Researcher: The target is 50S ribosomal protein L29 from Nitrospirales: MAKRRSLHEDTVALITKVRESAAKSEDPEGNPAIRSLRKRLKRTQRKVQAAKHREASRTAKKADAAK

The starting antibody Fv, numbered sequentially along each chain, is: VH: QVQLVQSGAEVKKPGASVKVSCKAFGYTFTYYDMHWVRQAPGQGLEWVGWIDRDDGDTKYAQKFQGRVTMTRDTSISTAYMELSRLRSDDTAVYYCARFSYGPKTFGMDVWGQGTMVTVSS VL: DIQMTQSPSSVSASVGDRVTIACRASQDISDVLNWYQQRPGKAPQLLIYAASSLQSGVPSRFSGSGSGTDFTLTINSLQPEDFATYYCQQILNPQPTFGGGTKLEIK

Co-folded model of the target and the binder:
């Protein structure tokens, strides 16, 4: 592996997988494998939000310390 | 014909609650997440939250956390949004919209007609 | 949260004109951007998904472009029925956010 994927890149990759898998399916909305990918996407999006909250907290503490 | 039909307009006083219904027709209700979006008069679109198609899990916009509850009754293909402790700046049209992950869409592809909620003293 | 900034907030144009509407994301959203059209008194309708893919039934005079942070919606040869407000939306985050809208008025 030349580089590790970020949570952002993982989210984009999952959206791409969902789109591609749906294109191959006769019934994408009822397909269990696509359902599983959509749940992974939702979990990854929540992780992105949690990571952004932690980063905003660190930035706020650094700004306060610099005052 | 795929359609979302919402309950009628509501007039409420500050401090009250409102519950808006959204009944689905022409598609398998449990195949699509339901989103709620509101629009104050003369203003833009504001996302309120969604309820998951499979397990009824919810995600709310931070500003509504603690005041909004989204539910569903799959036996009658109906989603609900309840907003409590209403105040005048909650006056808006409230839309339900299904979310499609399909190959020829990826977004809110079908919207209800909207429900006007007016909050006034 | 990802902020979506639309410009202009309104535009006046004539039938037959070419109109371009801009949308900027506060961070990279890849192509995970939708456009909605809202005619006066009506619910929004999905116009474009994945930045550039037209929803079924959308006339070919509409096109979308962009990736990353900068996106455009273009209407070639404006028609009277195109009088509406247009919203962009990112769906990369679990809280999708809309742009502030661009009102298109016919001169």
């Amino acid at each position: 592996m030349a580089k590790r994927r970020s949570l952002h890149e993982d989210t984009v990759a999952l959206i791409t997988k969902v789109r591609e898998s749906a294109a191959k399916s006769e019934d994408p909305e009822g397909n269990p494998a696509i359902r599983s990918l959509r749940k992974r996407l939702k979990r990854t999006q929540r992780k992105v939000q949690a990571a952004k909250h932690r980063e905003a907290s660190r930035t706020a503490k650094k700004a306060d310390a610099a005052k | 014909q795929v359609q979302l039909v919402q309950s009628g307009a509501e007039v409420k006083k500050p401090g009250a609650s409102v519950k808006v219904s959204c009944k689905a027709f022409g598609y398998t209700f449990t195949y699509y997440d339901m989103h709620w979006v509101r629009q104050a008069p003369g203003q833009g679109l504001e996302w309120v939250g969604w309820i998951d198609r499979d397990d009824g899990d919810t995600k709310y916009a931070q500003k509504f956390q603690g005041r909004v509850t989204m539910t569903r009754d799959t036996s009658i293909s109906t989603a609900y949004m309840e907003l409590s402790r209403l105040r005048s700046d909650d006056t808006a049209v409230y839309y339900c919209a299904r979310f499609s992950y399909g190959p020829k869409t990826f977004g809110m592809d079908v919207w209800g007609q909207g429900t006007m909620v007016t909050v006034s003293s | 949260d990802i902020q979506m900034t639309q410009s202009p907030s309104s535009v006046s144009a004539s039938v037959g004109d070419r109109v371009t509407i801009a949308c900027r994301a506060s961070q990279d959203i890849s192509d995970v951007l939708n456009w909605y059209q809202q005619r006066p008194g009506k619910a929004p309708q999905l116009l474009i998904y994945a930045a550039s893919s037209l929803q079924s039934g959308v006339p070919s005079r509409f096109s979308g472009s962009g990736s990353g942070t900068d996106f455009t919606l273009t209407i070639n040869s404006l028609q009277p029925e195109d009088f509406a407000t247009y919203y962009c939306q990112q769906i990369l985050n679990p809280q999708p956010t809309f742009g502030g809208g661009t009102k298109l008025e016919i001169k």

Modeller: All structures here are computed, and the effects on binding are estimates drawn from them, with no experimental test.

Researcher: The first round is heavy Tyr31→Arg, in CDR-H1, where the tyrosine rests against target Glu29 and Gly30. Which way does binding move, if at all?

Modeller: Predicted binding improves, and the edit enters the parent sequence. Arginine keeps both contacts and adds a salt bridge to target Asp27. A positive charge probably suits this acidic stretch better than a neutral ring.

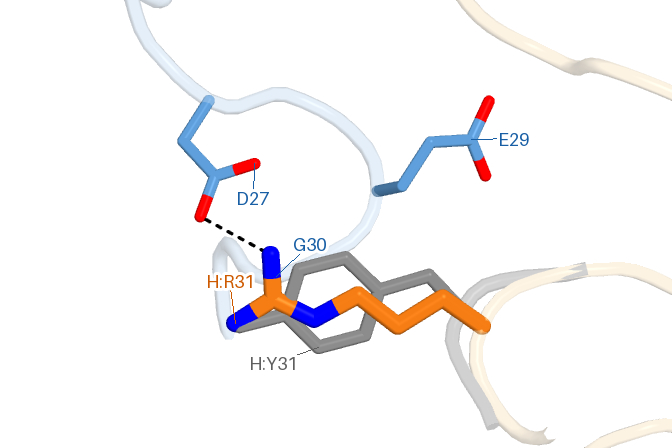
Heavy Tyr31→Arg beside target Asp27, Glu29 and Gly30, with the old side chain gray, the new one orange and target residues blue. Here and below, any dashes link polar atoms that lie close in one sampled model; a bond that most other predictions lack is treated as absent in the text.

Researcher: Light Leu92, in CDR-L3, lies against target Thr11 and Val12, and its backbone hydrogen-bonds to target Gln45. How does light Leu92→Gln compare with the parent sequence?

Modeller: Its predicted affinity falls short, so leucine stays. Glutamine hydrogen-bonds to target His8 and still touches Thr11, but gives up Val12 and Gln45. Light Ser30 also loses target Val12, among other shifts. The new polar bond apparently cannot repay the lost nonpolar packing.

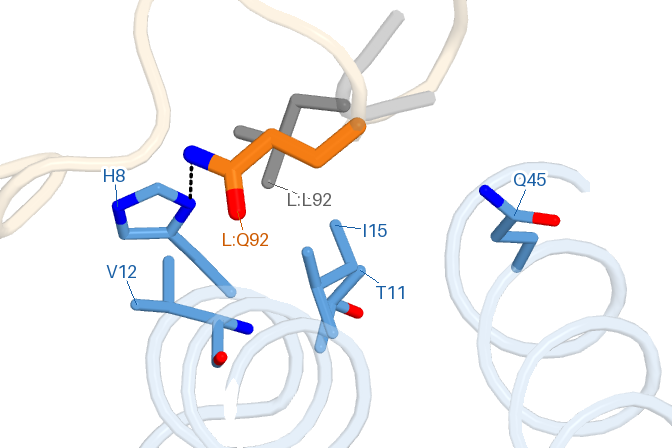
Light Leu92→Gln with target His8, Thr11, Val12 and Gln45.

Researcher: In CDR-H3, heavy Gly102 makes a backbone hydrogen bond to target Glu29. Tell me if heavy Gly102→Asn compromises binding.

Modeller: Yes, modelled binding is compromised, and glycine stays. The backbone bond survives, but neighbouring heavy Pro103 loses contact with target Pro28. The loop may need glycine's small size or backbone freedom to sit closely here.

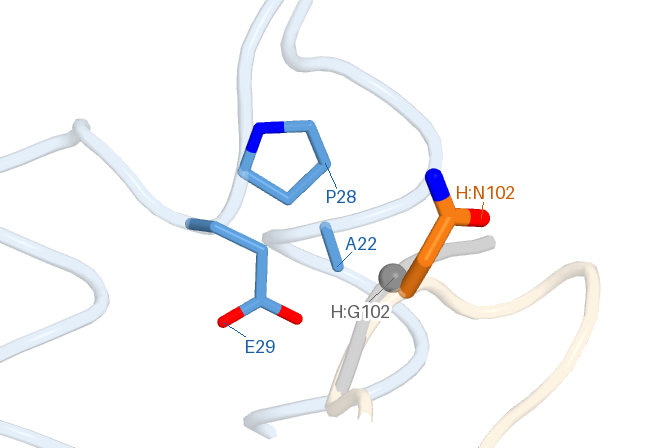
Heavy Gly102→Asn with target Ala22, Pro28 and Glu29.

Researcher: Light Ala50, in CDR-L2, only grazes target Arg19. Would light Ala50→Val be a gain or a loss?

Modeller: A predicted loss, so alanine is kept. Valine makes fuller contact with target Arg19, and heavy Lys59 meets target Gln49. These added contacts do not explain the decline.

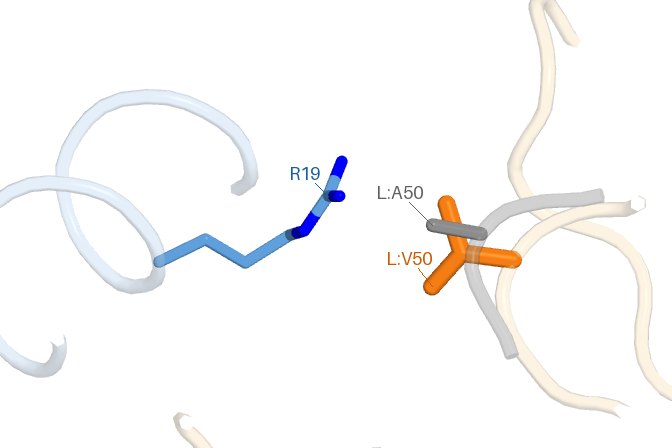
Light Ala50→Val beside target Arg19.

Researcher: Light Leu92→Arg again replaces the leucine covering target Thr11 and Val12. Would it strengthen the grip?

Modeller: No, the computed grip weakens, and leucine remains. Arginine touches and hydrogen-bonds to target His8 and keeps Val12 and the backbone bond to Gln45, but loses Thr11. Both polar replacements reach His8 while surrendering part of leucine's patch, which suggests that covering the whole patch matters more.

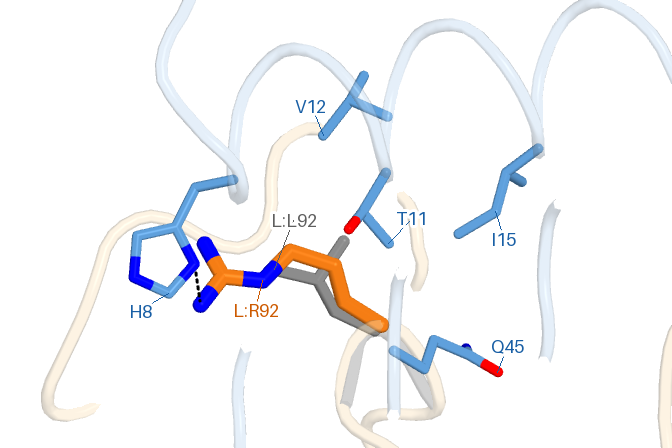
Light Leu92→Arg with target His8, Thr11, Val12 and Gln45.

Researcher: Next is heavy Arg53→Thr + heavy Pro103→Gly + light Val32→Leu. Arg53, in CDR-H2, bonds to the side chain and backbone of target Glu29 but lies against like-charged target Arg38. The proline touches target Ala22 and Pro28, and the CDR-L1 valine touches target Ile15. Does binding shift either way?

Modeller: No clear shift is predicted, and the parent sequence stands. Threonine has no stable contact, glycine only brushes the target, and leucine keeps target Ile15. Heavy Asp52 and Asp54 gain salt bridges to target Lys39, which may offset the losses.

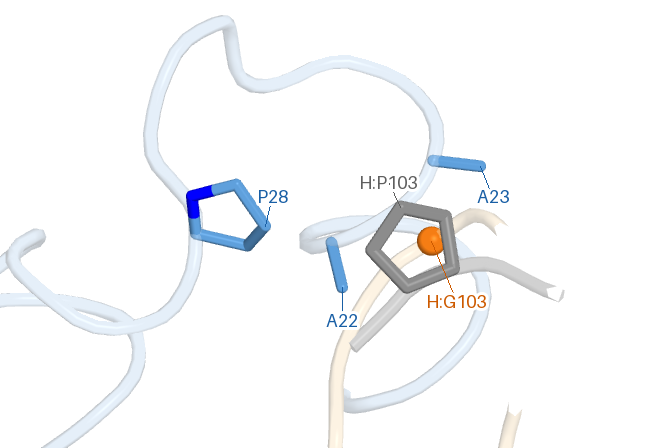
Heavy Pro103→Gly with target Ala22, Ala23 and Pro28.

Researcher: Consider heavy Pro103→Arg + heavy Lys104→His + light Gln55→His. The proline sits against target Ala22 and Pro28, while the other two, in CDR-H3 and CDR-L2, make no lasting contact. How does affinity compare with the parent sequence?

Modeller: The variant outperforms it in the predictions, and all three edits carry forward. Arginine rests on target Ala23 and hydrogen-bonds to the backbone of Ala23 and Ser25, where a helix gives way to a loop. Neither histidine engages the target steadily. Backbone carbonyls are plausible partners for arginine, but no single edit can be credited.

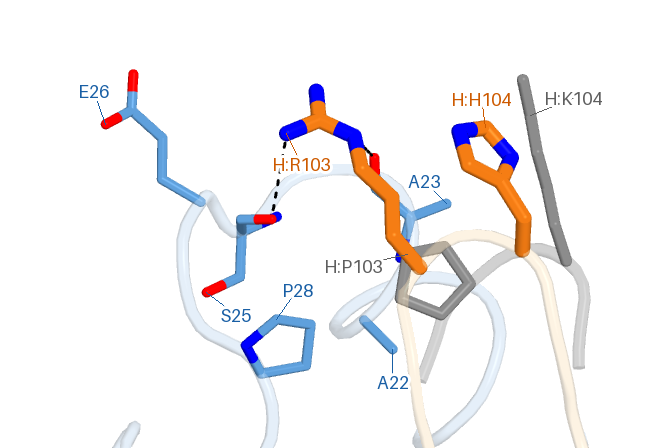
Heavy Pro103→Arg + heavy Lys104→His with target Ala22, Ala23, Ser25 and Pro28.

Researcher: Now take heavy Arg53→Gln + light Asp28→Tyr + light Pro94→Ser. The arginine pairs with target Glu29, the CDR-L1 aspartate touches target His8, and the CDR-L3 proline meets target Gln45 and Gln49. Is binding compromised?

Modeller: No, predicted binding is intact at about the same level, and the edits are not kept. Glutamine lets go of the target, tyrosine's backbone bonds to target His8, and serine keeps target Gln45 while hydrogen-bonding to Gln49. Removing heavy Arg53 costs a salt bridge but may also relieve repulsion from target Arg35 and Arg38.

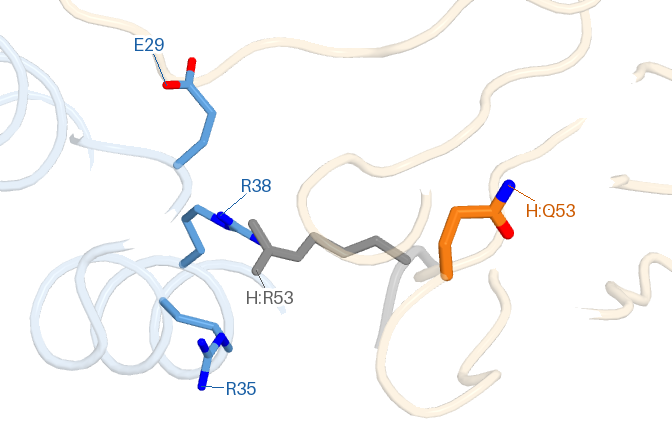
Heavy Arg53→Gln with target Glu29, Arg35 and Arg38.

Researcher: Heavy Phe106, in CDR-H3, spans target Ile15, Val18 and Arg19. Is heavy Phe106→Val a gain or a loss?

Modeller: Neither one, as modelled, so phenylalanine stays. Valine reaches only target Arg19, and heavy Gly102 loses its backbone bond to target Glu29. The contacts leave it unclear why this costs so little.

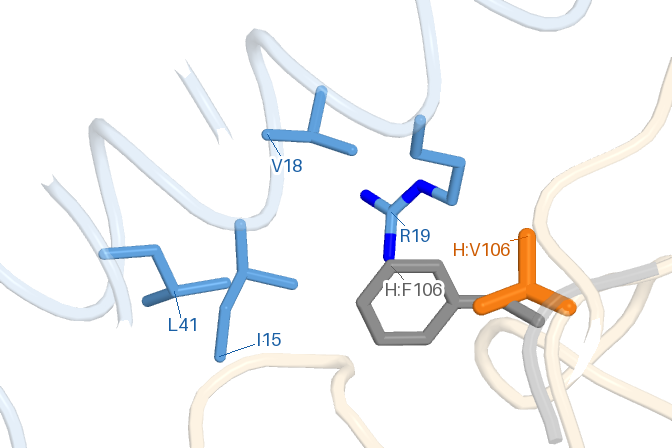
Heavy Phe106→Val with target Ile15, Val18, Arg19 and Leu41.

Researcher: Heavy Asp33, in CDR-H1, forms a salt bridge with target Lys42, heavy Gly102 bonds to target Glu29, and light Pro94 touches target Gln45 and Gln49. Would heavy Asp33→Gln + heavy Gly102→Trp + light Pro94→Lys tighten the grip?

Modeller: No, the predicted grip is far weaker, and the parent sequence is retained. The binder cannot be placed reliably, so there are no new contacts to describe. Bulk at heavy position 102 is a suspect, given the asparagine result, but removing an acid and adding a lysine near a basic helix could also hurt.

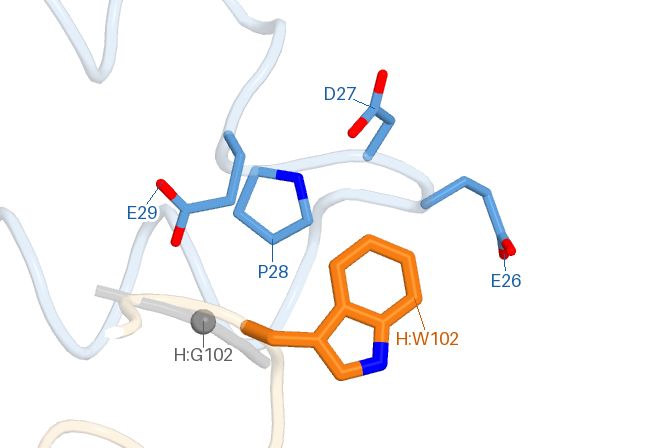
Heavy Gly102→Trp with target Glu26, Asp27, Pro28 and Glu29.

Researcher: Heavy Asp54→Lys reverses a CDR-H2 charge that pairs with target Arg35 and Arg38. In which direction does binding go?

Modeller: Computed binding shows no real change, and aspartate stays. Lysine lies against target Arg35 despite the like charge. Heavy Asp52 and Asp55 now pair with that arginine, and heavy Asp33 with target Arg38, so the surrounding acids seem able to compensate.

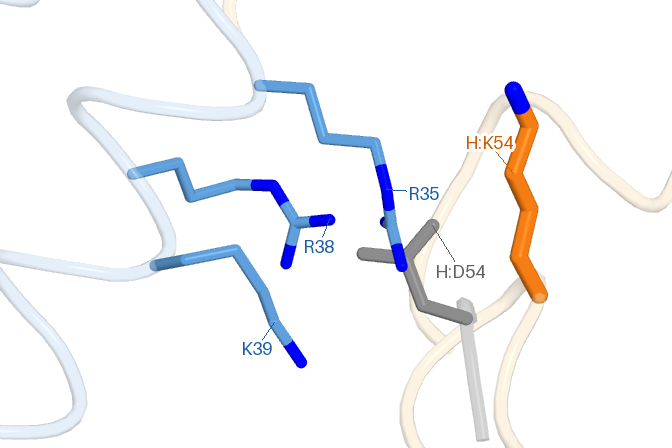
Heavy Asp54→Lys with target Arg35, Arg38 and Lys39.

Researcher: Light Pro96, in CDR-L3, has no consistent contact with the target. How does light Pro96→Phe measure up to the parent sequence?

Modeller: It comes out ahead in predicted affinity and becomes the parent sequence. The ring only skims target Gln45, but light Asn93 now settles against target Val48. The benefit may be indirect, through the shape or seating of the loop.

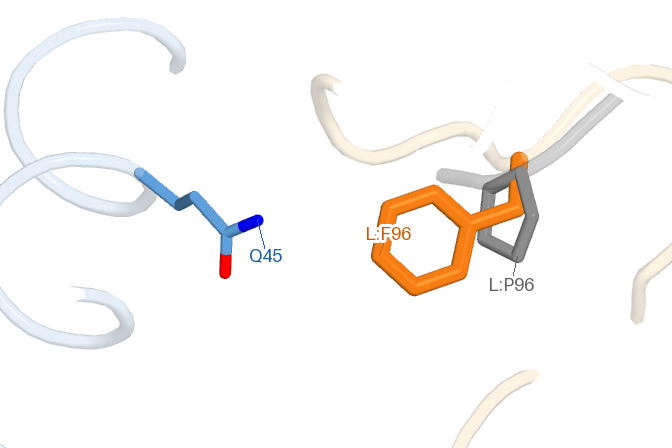
Light Pro96→Phe beside target Gln45.

Researcher: Light Asp28→Tyr now comes alone, replacing the aspartate that rests against target His8. Does it compromise binding?

Modeller: No, binding is expected to hold about level, and aspartate remains. The packing gives way to a backbone hydrogen bond with target His8. That bond does not use the ring, which may be why tyrosine adds little.

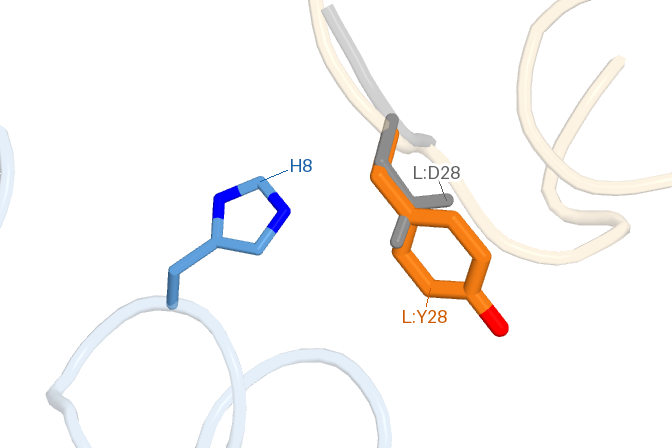
Light Asp28→Tyr beside target His8.

Researcher: In CDR-H2, heavy Thr58 bonds through its backbone to target Arg46, while heavy Lys59 sits near that arginine and touches target Gln49. Light Phe96 skims target Gln45. Would heavy Thr58→Asp + heavy Lys59→Tyr + light Phe96→Tyr be a gain or a loss?

Modeller: Neither, by prediction, so none carries forward. Aspartate keeps the backbone bond, heavy Tyr59 lies against target Arg46 and Gln49, and light Tyr96 hydrogen-bonds to target Gln45. These contacts look favorable and do not account for the flat result.

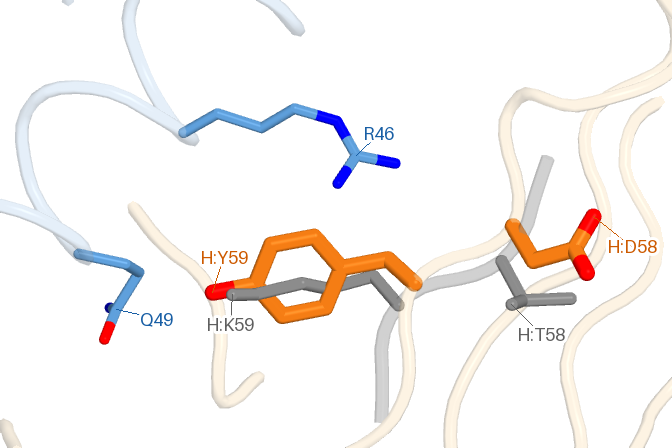
Heavy Lys59→Tyr + heavy Thr58→Asp with target Arg46 and Gln49.

Researcher: Heavy Arg103 touches target Ala23 and hydrogen-bonds to its backbone. Would heavy Arg103→Ser strengthen the hold?

Modeller: No, modelled binding stays roughly where it is, and arginine is retained. Serine still touches target Ala23 without the hydrogen bond. This suggests that neither the charge nor that bond is needed to preserve the earlier three-edit gain.

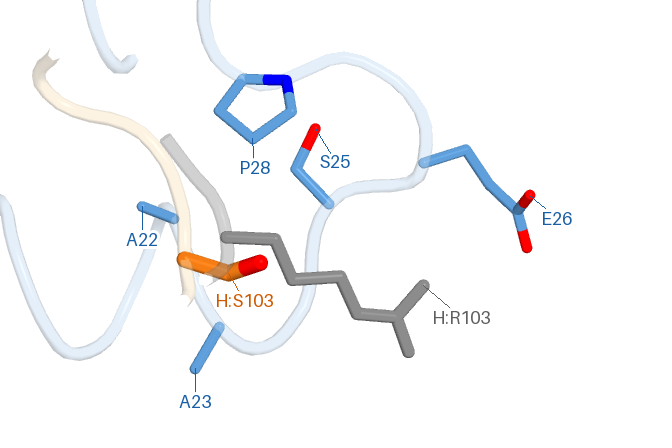
Heavy Arg103→Ser with target Ala22, Ala23, Ser25 and Glu26.

Researcher: Next comes heavy Arg53→Asn + heavy Asp57→Gly + heavy Tyr101→Phe. The arginine pairs with target Glu29 and the CDR-H2 aspartate with target Arg46. The CDR-H3 tyrosine contacts target Val18 and Arg38, and its backbone bonds to Glu29. Which way does binding move?

Modeller: In neither direction, according to the predictions, so the parent sequence stands. Both salt bridges go, as does the one from heavy Arg31 to target Asp27. Phenylalanine nestles among target Ala22, Pro28, Glu29, Ile34 and Arg38, and heavy Tyr32 hydrogen-bonds to target Glu29 in place of heavy Ser100. Broader packing may balance the lost polar contacts, though the edits cannot be separated.

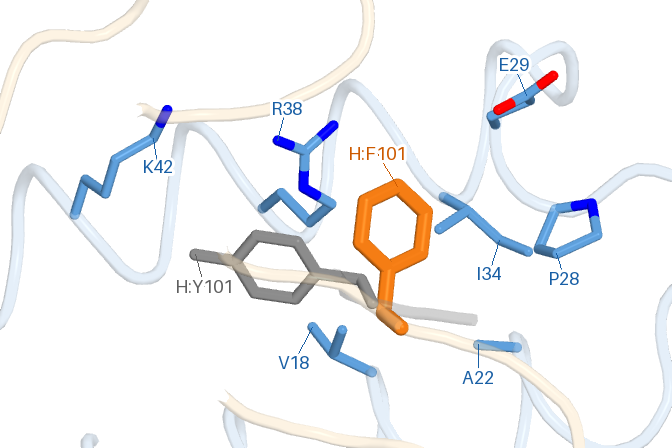
Heavy Tyr101→Phe with target Val18, Ala22, Pro28, Glu29, Ile34 and Arg38.

Researcher: Heavy Arg31 pairs with target Asp27 and touches Glu29. How does heavy Arg31→Lys compare with the parent sequence?

Modeller: It matches closely in computed affinity, and arginine stays. Lysine makes the same contacts, so the positive charge probably matters more than which side chain supplies it.

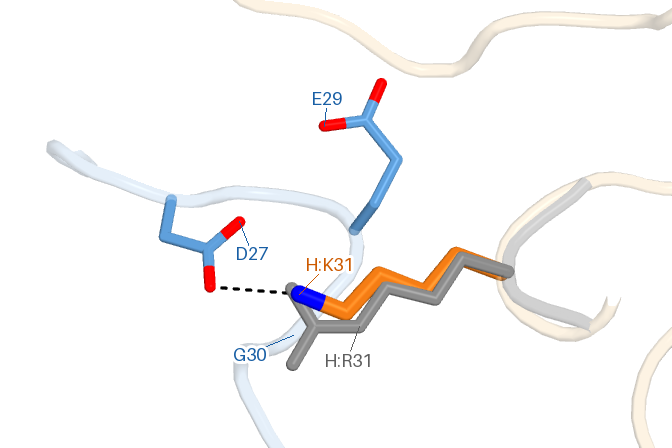
Heavy Arg31→Lys with target Asp27, Glu29 and Gly30.

Researcher: Heavy Arg103→Lys replaces the arginine that rests on target Ala23 and bonds to its backbone. Tell me if binding suffers.

Modeller: No, predicted binding is about the same, and the parent sequence is unchanged. Lysine still touches target Ala23 and trades the hydrogen bond for a salt bridge to target Glu26. With arginine, serine and lysine performing alike, the position appears tolerant.

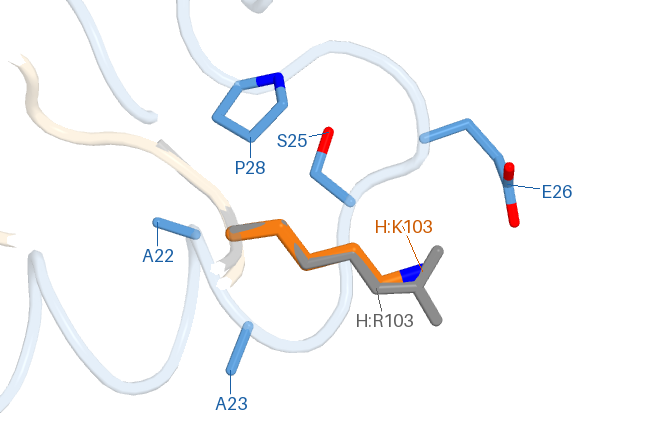
Heavy Arg103→Lys with target Ala23, Ser25 and Glu26.

Researcher: Which design is best overall?

Modeller: The one carrying heavy Tyr31→Arg + heavy Pro103→Arg + heavy Lys104→His + light Gln55→His + light Pro96→Phe. It is predicted to bind far better than the start, with moderate confidence in the modelled interface. Its sequence is: VH: QVQLVQSGAEVKKPGASVKVSCKAFGYTFTRYDMHWVRQAPGQGLEWVGWIDRDDGDTKYAQKFQGRVTMTRDTSISTAYMELSRLRSDDTAVYYCARFSYGRHTFGMDVWGQGTMVTVSS VL: DIQMTQSPSSVSASVGDRVTIACRASQDISDVLNWYQQRPGKAPQLLIYAASSLHSGVPSRFSGSGSGTDFTLTINSLQPEDFATYYCQQILNPQFTFGGGTKLEIK

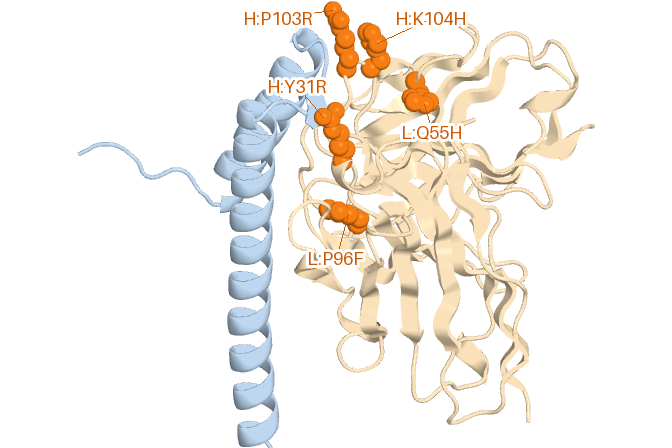
The whole final complex, with the target pale blue, the binder pale orange and side chains that differ from the start as orange spheres.

Researcher: What does this target want from a binder?

Modeller: The predictions favor a positive side chain at heavy 31, facing target Asp27, and glycine at heavy 102, in the CDR-H3 stretch that hydrogen-bonds to target Glu29. On the light chain they favor leucine at 92 over target Thr11 and Val12, alanine over valine at 50, and phenylalanine over proline at 96.

The target's basic helix meets mainly acids in the model: heavy Asp33 and Asp52 pair with its Lys42, heavy Asp54 with its Arg35, and heavy Asp57 with its Arg46. There is some slack, since heavy 54 tolerates lysine. Elsewhere, heavy 106 accepts valine, and heavy 103 can meet target Ala23 with arginine, lysine or serine.

The predictions argue against long polar residues at light 92, added bulk at heavy 102, and especially tryptophan there combined with glutamine at heavy 33 and lysine at light 94. An extra contact alone is a poor guide to better predicted binding.